# Designing an antibody Fv against translation initiation factor IF-1

The target was IF-1, a small bacterial protein that helps start translation on the ribosome. The site covered its N-terminal tail, several strands and the loops between them, and a short helix, with a mix of hydrophobic and charged side chains.

Target sequence: MAKEELLEFPGTVSELLPNATFRVKLENDHEIIAHTAGKMRKNRIRVLAGDKVLVEMTPYDLTKGRITYRFK

Starting Fv: VH: QVQLVQSGAEVKKPGSSVKVSCKASGYTFSTYVISWVRQAPGQGLEYLGYIAPILDLTNYNEKFKGRVTITADKSTSTAYMELSSLRSEDTAVYYCARIPSAFRFSNQEVVWGQGTMVTVSS VL: DVVMTQSPLSLPVTLGQPASISCRSSQSLLDFDGDNVLNWFQQRPGQSPRRLIYKGSNRASGVPDRFSGSGSGTDFTLKISRVEAEDVGVYYCMQNLYWPYTFGQGTKLEIK

Predicted complex (target, then binder):
């Protein structure tokens, strides 16, 4: 079954954190802690502070997400 | 069944504002994004913005230069789009739609409201 | 903004014949997972749009298998293998990777 409850929003990486995690700020200044998607790691996509990204979230935990894309 | 029902047609004068409502039913309103898209007569589709009600998170098309405000009332499962400083070129059918904000992961059902005609004339 | 350019803008077709609509984006819509963030919508006369294709090539639920999508990156195609009378309307490609999300100009399909 598809994950119909997933949300995906643009954000900006504000801080690199320990254990390969990232603080990401959304348009309304909401902040989450995110890790990169496995396929980003397989494609060797590095994420840096200031990067524009897409983050995937569930409505069940609005404090955590997964970075699924890095914009140029 | 997922349904989005919009408020009725409006005739407005230039310089005024319009607020279109979009009542959702058949699903958990707060956990899905509601988008607003318009279509001028004989023209294509143009995105105004969206809201994710659970976060009160909005994103607006800069083309409208702060004239658009999108809100949601979770207690009534209703989204609103207000467009201010109306001009004749704002004459269009305005749609609300449940369109995924980004669509890599889901065949999530896309549902459109019936549309609301807004006519701006002197 | 990502510009989506459709061709042709008008497409008269004989019933039962194939139809093909092209869509080109000003930026690649291919993400790192290999998915194309590209949709096709159909708008029948007097109706709201409905989605036909997502991720470039996946048919949405309830869409007949005569509709197919192909292409990748910047060049995409919607095909209708055998046009039926109910297929009359305007077809739009749409990208939802880069904000603001943008549509092509539309292709009006008519029966000649």
């Amino acid at each position: 079954m598809a994950k119909e409850e997933l949300l995906e929003f643009p954000g900006t990486v504000s801080e690199l954190l320990p254990n390969a995690t990232f603080r990401v700020k959304l348009e309304n200044d909401h902040e989450i802690i995110a890790h990169t998607a496995g396929k980003m790691r397989k494609n060797r996509i590095r994420v840096l502070a200031g990067d524009k990204v897409l983050v995937e979230m569930t409505p069940y935990d609005l404090t955590k997400g997964r970075i699924t894309y890095r914009f140029k | 069944q997922v349904q989005l029902v919009q408020s009725g047609a409006e005739v407005k004068k230039p310089g005024s504002s319009v607020k279109v409502s979009c009542k959702a039913s058949g699903y958990t309103f707060s956990t899905y994004v509601i988008s607003w898209v318009r279509q001028a007569p004989g023209q294509g589709l143009e995105y105004l913005g969206y809201i994710a009600p659970i976060l009160d998170l909005t994103n607006y098309n800069e083309k409208f230069k702060g004239r658009v405000t999108i809100t949601a009332d979770k207690s009534t499962s209703t989204a609103y789009m207000e467009l201010s400083s109306l001009r004749s070129e704002d004459t269009a059918v305005y749609y609300c739609a449940r369109i995924p904000s980004a669509f890599r992961f889901s065949n999530q059902e896309v549902v459109w409201g019936q549309g609301t005609m807004v006519t701006v004339s002197s | 903004d990502v510009v989506m350019t459709q061709s042709p803008l008008s497409l008269p077709v004989t019933l039962g014949q194939p139809a093909s609509i092209s869509c080109r984006s000003s930026q690649s819509l291919l993400d790192f997972d290999g998915d194309n963030v590209l949709n096709w919508f159909q708008q029948r006369p007097g109706q709201s749009p409905r989605r036909l294709i997502y991720k470039g090539s996946n048919r949405a639920s309830g869409v007949p298998d005569r509709f197919s999508g192909s292409g990748s990156g910047t060049d995409f195609t919607l095909k209708i293998s055998r046009v039926e009378a109910e297929d009359v309307g305007v077809y739009y490609c749409m990208q939802n990777l880069y904000w603001p999300y943008t549509f092509g100009q539309g292709t009006k399909l008519e029966i000649k």

All structures and binding changes here are computational predictions that would have to be checked at the bench. Binder residues are marked HC (heavy chain) or LC (light chain), and unmarked residues belong to IF-1. Numbering runs sequentially along each chain and follows no antibody scheme.

## The CDR-H2 tip and CDR-L1

Round 1 tested HC L55A. The leucine, in CDR-H2, lay among F9, H30, M57 and L62, and its backbone hydrogen-bonded to N28. Computed binding fell sharply from that of the starting design. The variant could not be placed reliably on IF-1, probably because alanine was too short to cover this largely hydrophobic patch.

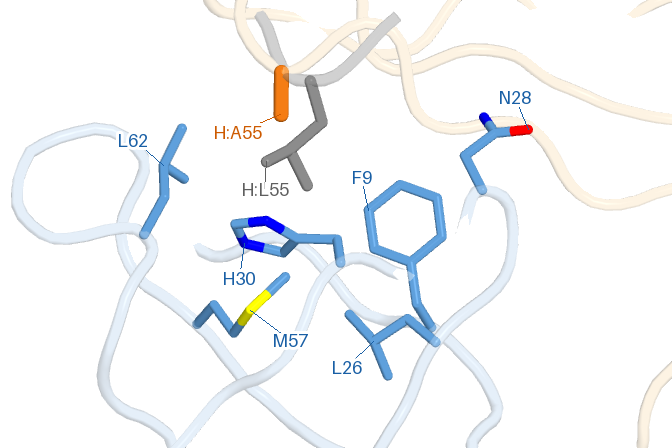
HC L55A beside F9, H30, M57 and L62, with the old side chain in gray, the new one in orange and target residues in blue. Each close-up shows one of several predicted models, with close polar atoms joined by dashes; some don't hold up in repeat predictions, and the text doesn't count them.

Round 2 combined HC Y32N/LC D33Y. The HC tyrosine had only grazed E4 and E5, while the LC aspartate rested against K39. The pair ranked about level with the start and was not kept. HC N32 found no steady partner, whereas LC Y33 reached K39, I45 and Y69 and hydrogen-bonded to the T68 backbone. HC Q108 lost its hold on E4, so gains and losses may have cancelled.

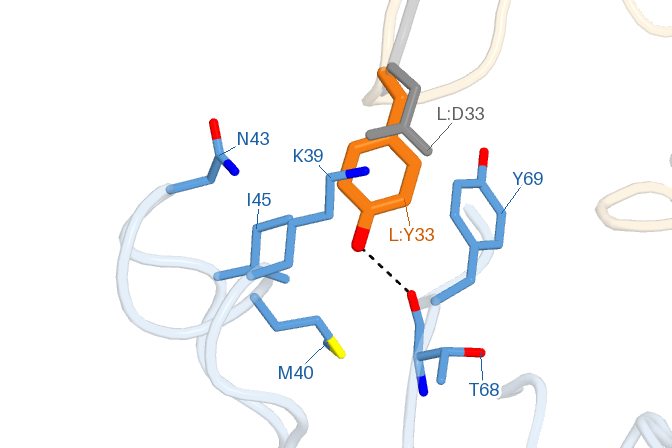
LC D33Y near K39, I45, T68 and Y69, with the old binder laid onto the new pose.

HC L55F, in round 3, replaced the leucine between F9, H30, M57 and L62 with an aromatic ring. It ranked far worse than the start and gave no trustworthy binding arrangement. With both a smaller and a larger hydrophobic residue failing, leucine's size and branched shape seemed to matter.

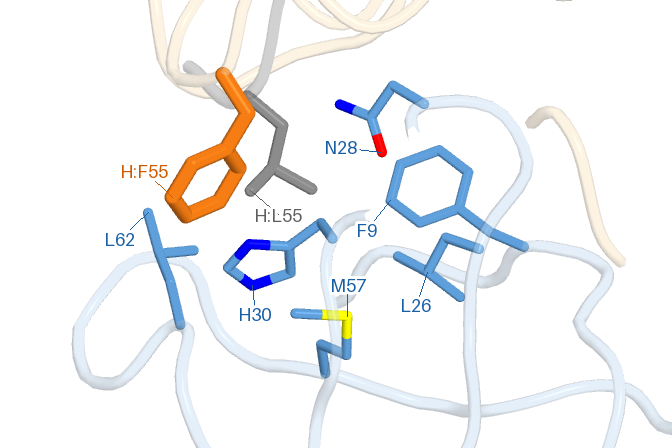
HC L55F laid onto the earlier design's pose, near F9, H30, M57 and L62.

Round 4 made LC F32Y in CDR-L1, where the phenylalanine contacted M40, I45, Y69 and R70. Computed binding went up greatly, and this variant became the current lead. The ring stayed against M40, I45 and Y69, and the tyrosine also reached N43 and hydrogen-bonded to the R70 backbone. Next door, LC D31 gained a salt bridge to K39. The added hydroxyl probably supplied a polar anchor while preserving the ring's hydrophobic fit.

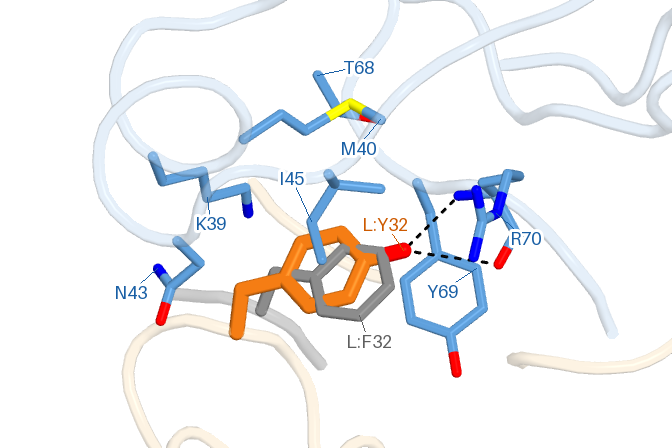
LC F32Y among M40, N43, I45, Y69 and R70.

## Around Y69, P59 and E8

In round 5 the mutations were LC Y32S/LC L97Y. The tyrosine occupied the M40, I45 and Y69 patch, and the CDR-L3 leucine touched Y69 and F71. This variant ranked far below the current lead, with no dependable model of the complex. Serine would have given up the ring's packing, but this round could not divide the blame between the mutations.

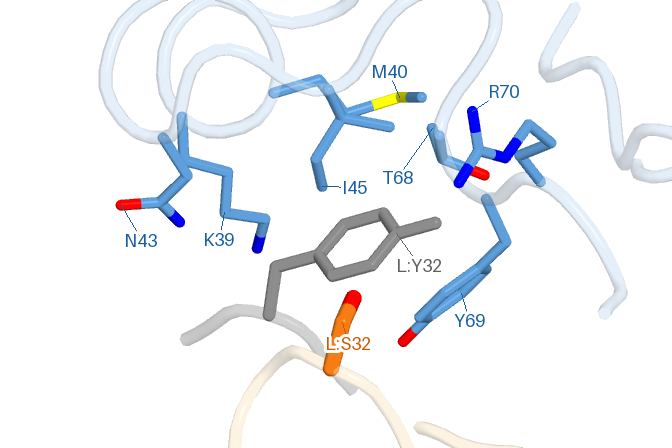
LC Y32S with M40, I45, Y69 and R70.

Round 6 paired HC I54W/HC F105K. The isoleucine sat against P59 and L62, and the CDR-H3 phenylalanine against L6 and E8. Computed binding dropped steeply. The tryptophan kept P59 but traded L62 for L7 and F9, the lysine made no lasting contact, and the links from HC Q108 to E4 and LC D31 to K39 broke. The bulky indole may have shifted the Fv, although neither mutation was tested alone.

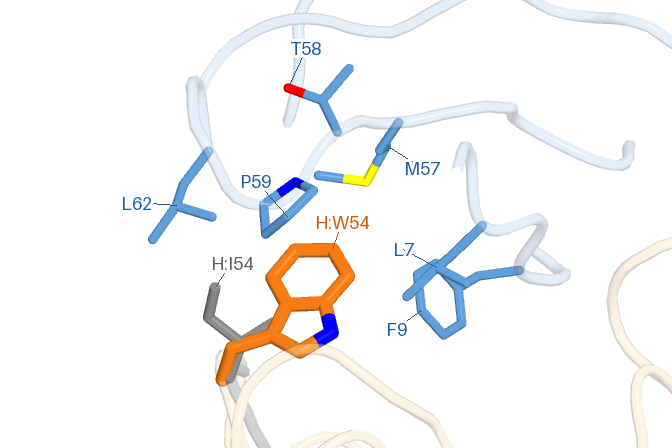
HC I54W near L7, F9, P59 and L62.

Round 7 took LC L97Y by itself, replacing the leucine against Y69 and F71. It ranked far worse. The tyrosine touched and hydrogen-bonded to Y69 but no longer met F71, and distant contacts, including HC I54 with L62, disappeared. The new hydrogen bond apparently could not make up for a poorer fit.

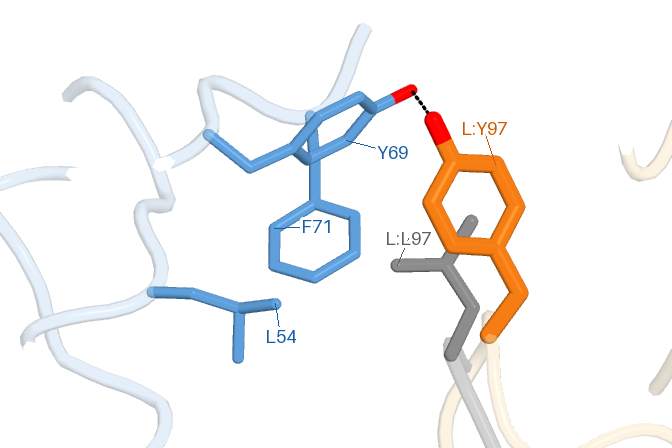
LC L97Y beside L54, Y69 and F71.

HC F103H followed in round 8, at a CDR-H3 phenylalanine that only brushed E8, K39 and L54. Computed binding was essentially unchanged, and the current lead stayed. The histidine hydrogen-bonded to E8 through both side chain and backbone, while CDR-L1 lost contacts with K39 and N43, possibly an even trade.

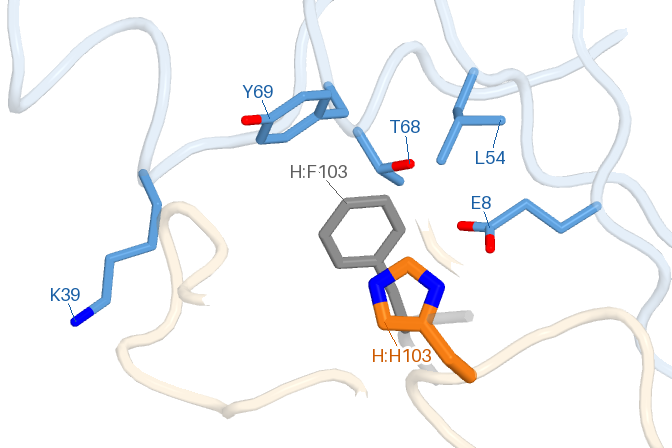
HC F103H near E8, K39 and L54.

## The N28 loop and the Y69 patch

Round 9 introduced HC D56G, at an aspartate in only marginal contact with N28. The result was a large drop in computed binding. The glycine backbone bonded to N28, but the corresponding bond from HC L55 was lost, and the K39 salt bridge moved from LC D31 to LC D33. These swaps hardly explained so large an effect. Glycine may have made CDR-H2 too flexible.

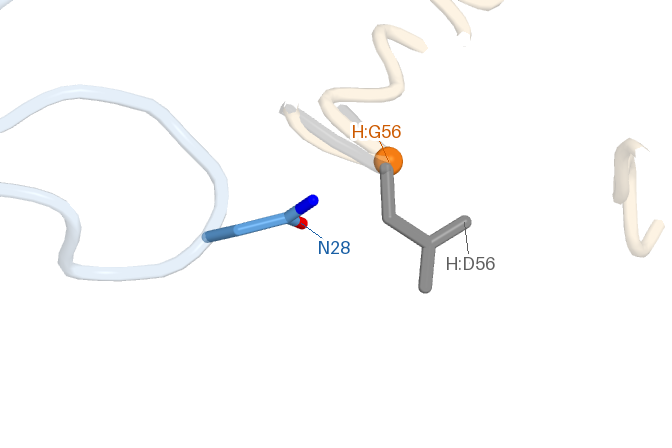
HC D56G next to N28.

In round 10, LC L97K put a charge where leucine had met Y69 and F71. The variant ranked far worse, and its position on the target was uncertain. Lysine was probably costly to bury against those rings, and as with tyrosine, leucine's compact nonpolar fit would have been lost.

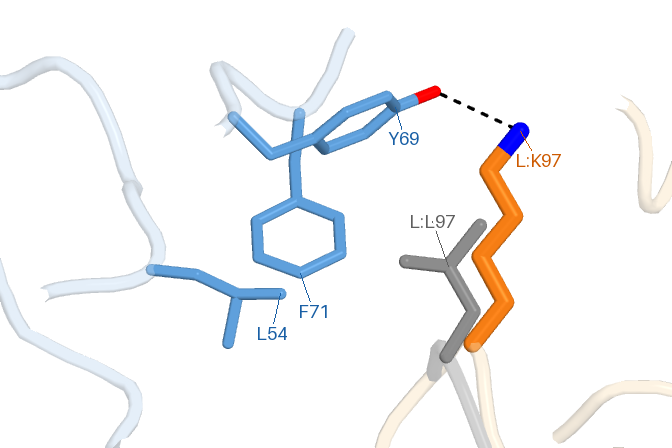
LC L97K with L54, Y69 and F71.

Round 11 tested HC L57H, at a leucine nestled against F9, L26 and N28. Computed binding went far down, and no convincing complex emerged. A flat, polar imidazole was likely a poor substitute beside the hydrophobic F9 and L26.

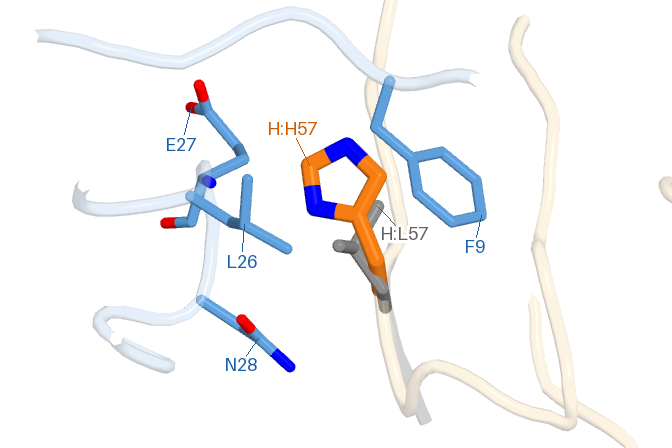
HC L57H laid onto the earlier design's pose, beside F9, L26, E27 and N28.

LC Y32F/LC D33F made up round 12, changing the tyrosine bonded to the R70 backbone and the aspartate beside K39. It ranked far below the current lead and could not be positioned with confidence. Undoing the round 4 mutation presumably hurt. However, the starting design had a defined interface with LC F32, so the neighboring phenylalanine may have contributed too.

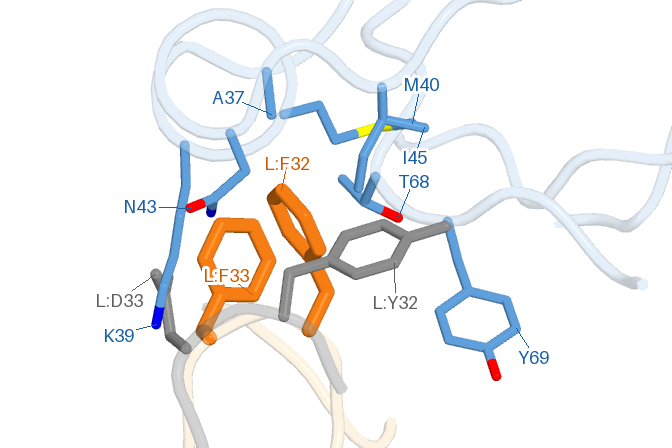
LC Y32F/LC D33F near K39, M40, I45 and Y69.

Round 13 joined HC A102R/LC L97Y. The alanine lay at the fringe of E8 and L54, and the leucine against Y69 and F71. Computed binding fell a long way. The arginine formed a salt bridge with E8, but the tyrosine again missed F71, HC V33 left F9, and HC L55 left M57. LC L97Y had been very damaging alone, so the arginine evidently did not rescue it, and its own effect remained unknown.

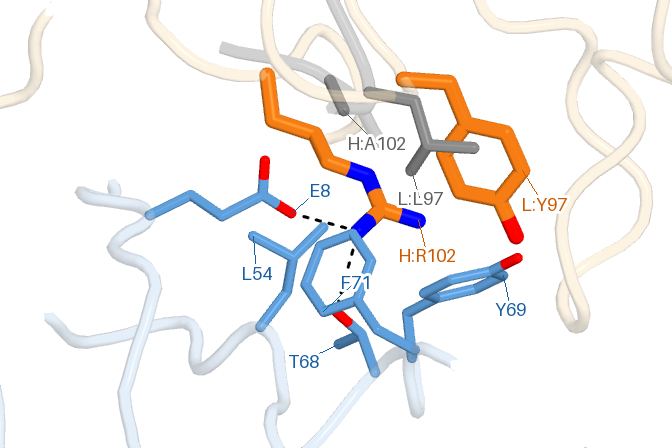
HC A102R/LC L97Y with E8, L54, Y69 and F71.

## The F9 patch and the N-terminal tail

Round 14 tried HC L57I, exchanging the leucine on F9, L26 and N28 for its isomer. It ranked far worse. Isoleucine kept F9 and L26 and touched E27 instead of N28, while HC V33 lost F9 and LC L97 lost F71. Branching closer to the backbone may have changed how the loop, and with it the Fv, was seated.

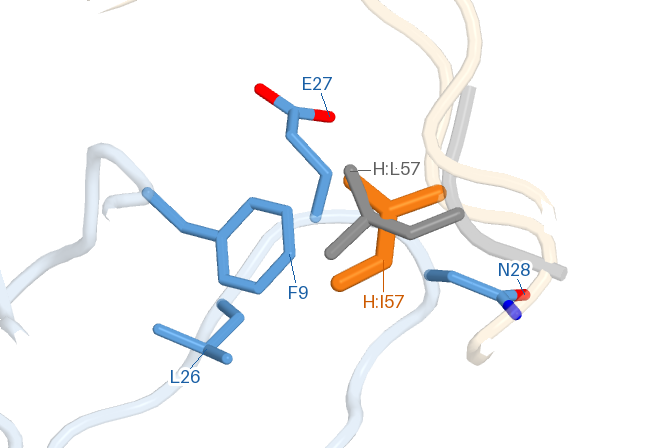
HC L57I against F9, L26, E27 and N28.

Round 15 placed a ring at the same F9, L26 and N28 contact with HC L57F. Computed binding went down, though less than with histidine or isoleucine. Phenylalanine retained leucine's partners and added P10, and at the target's tail HC Y32 gained E5 while HC Q108 lost its bond to E4. The contacts gave no clear cause, but the substitutions together suggested a preference for leucine's shape.

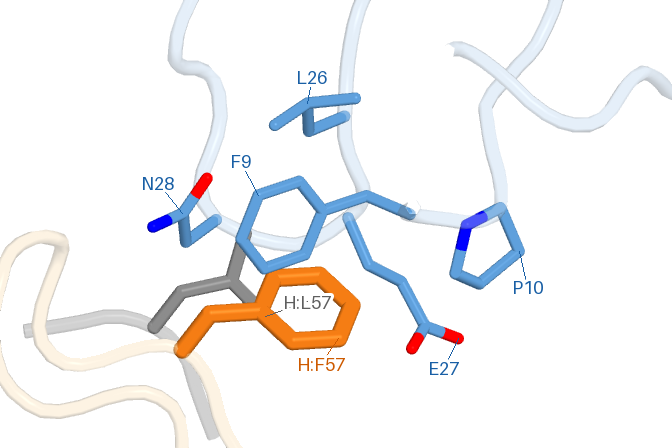
HC L57F beside F9, P10, L26 and N28.

In round 16, HC F105A trimmed the phenylalanine that leaned on L6 and E8. This variant ranked better and became the current lead, with LC F32Y still aboard. The alanine only skimmed E4 and L6, but HC A102 now settled against L6 and L7, while LC D31 lost Y69. Removing the ring plausibly let that part of CDR-H3 lie closer to the target.

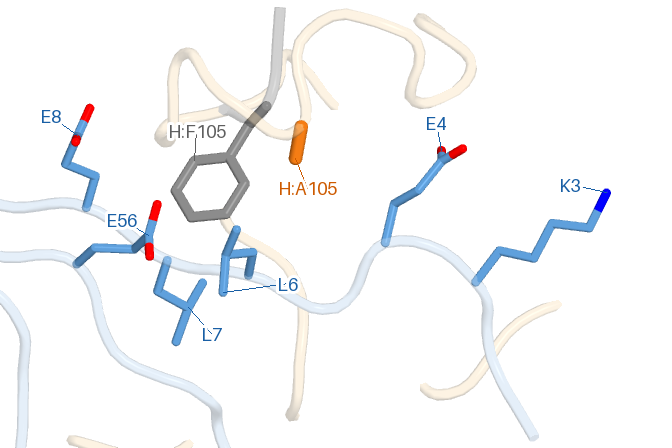
HC F105A near E4, L6, L7 and E8.

Round 17 made HC S101L, at a serine hydrogen-bonded to the E8 backbone. Computed binding declined. Leucine touched F9 but could not make that bond. Although HC F103 gained Y69 and HC R104 gained E8, HC A102 came away from L6 and L7, and HC Q108 lost its bond to E4. The small hydroxyl side chain had probably held CDR-H3 in register along the strand.

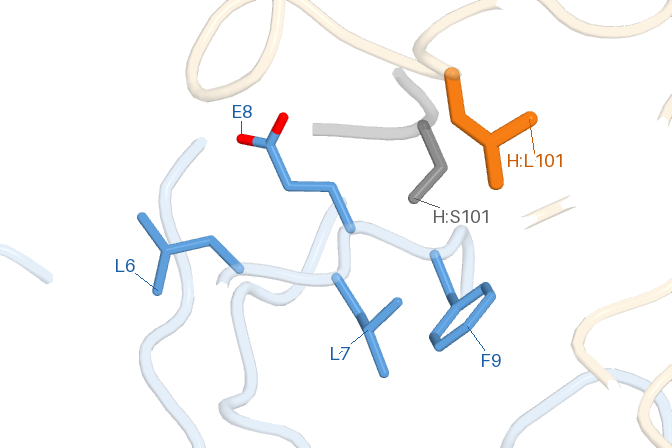
HC S101L alongside L6, L7, E8 and F9.

Round 18 combined HC N59Y/HC F103H. The asparagine had scarcely reached P10 and E27, and the phenylalanine now bonded to E8 through its backbone. The pair ranked better than the current lead and was kept. The tyrosine covered F9, P10 and E27 and hydrogen-bonded to the P10 backbone, and the histidine bonded to E8. Meanwhile HC L55 gave up F9, and LC D33 lost its close packing with K39. HC F103H had been neutral in round 8, which hinted that the tyrosine mattered more, but the background differed, so the gain could only be assigned to the pair.

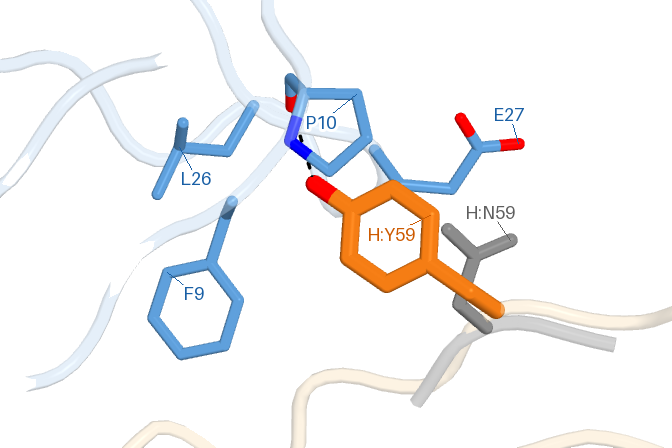
HC N59Y near F9, P10, L26 and E27.

## The whole interface

The best design overall was LC F32Y/HC N59Y/HC F103H/HC F105A. It ranked far better than the start, and its interface was predicted with confidence.

Final Fv: VH: QVQLVQSGAEVKKPGSSVKVSCKASGYTFSTYVISWVRQAPGQGLEYLGYIAPILDLTYYNEKFKGRVTITADKSTSTAYMELSSLRSEDTAVYYCARIPSAHRASNQEVVWGQGTMVTVSS VL: DVVMTQSPLSLPVTLGQPASISCRSSQSLLDYDGDNVLNWFQQRPGQSPRRLIYKGSNRASGVPDRFSGSGSGTDFTLKISRVEAEDVGVYYCMQNLYWPYTFGQGTKLEIK

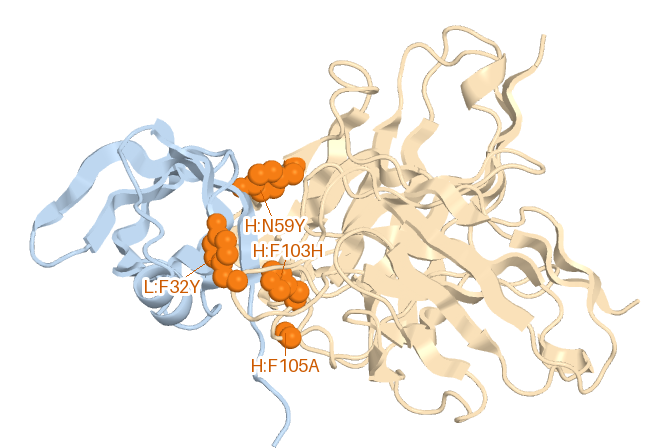
The final complex, with IF-1 in pale blue, the Fv in pale orange and side chains that differ from the start as orange spheres.

On the surface formed by F9, L26, M57, P59 and L62, the predictions favored closely fitted aliphatic side chains, above all leucine at HC 55 and HC 57, with HC I54 retained alongside. Around Y69 they favored leucine at LC 97 and tyrosine at LC 32, which covered M40 and I45 while bonding to the R70 backbone. Along the N-terminal strand they preferred small residues: a hydrogen-bonding serine at HC 101 and alanine at HC 105. Tyrosine at HC 59 and histidine at HC 103 were favored together, bonding to P10 and E8 respectively.

The changes to avoid, by these predictions, were shrinking or enlarging HC L55, reshaping HC L57, putting a ring or a positive charge at LC 97, and placing glycine at HC 56 or leucine at HC 101. An added hydrogen bond or salt bridge was no guarantee of better computed binding when existing packing was disturbed.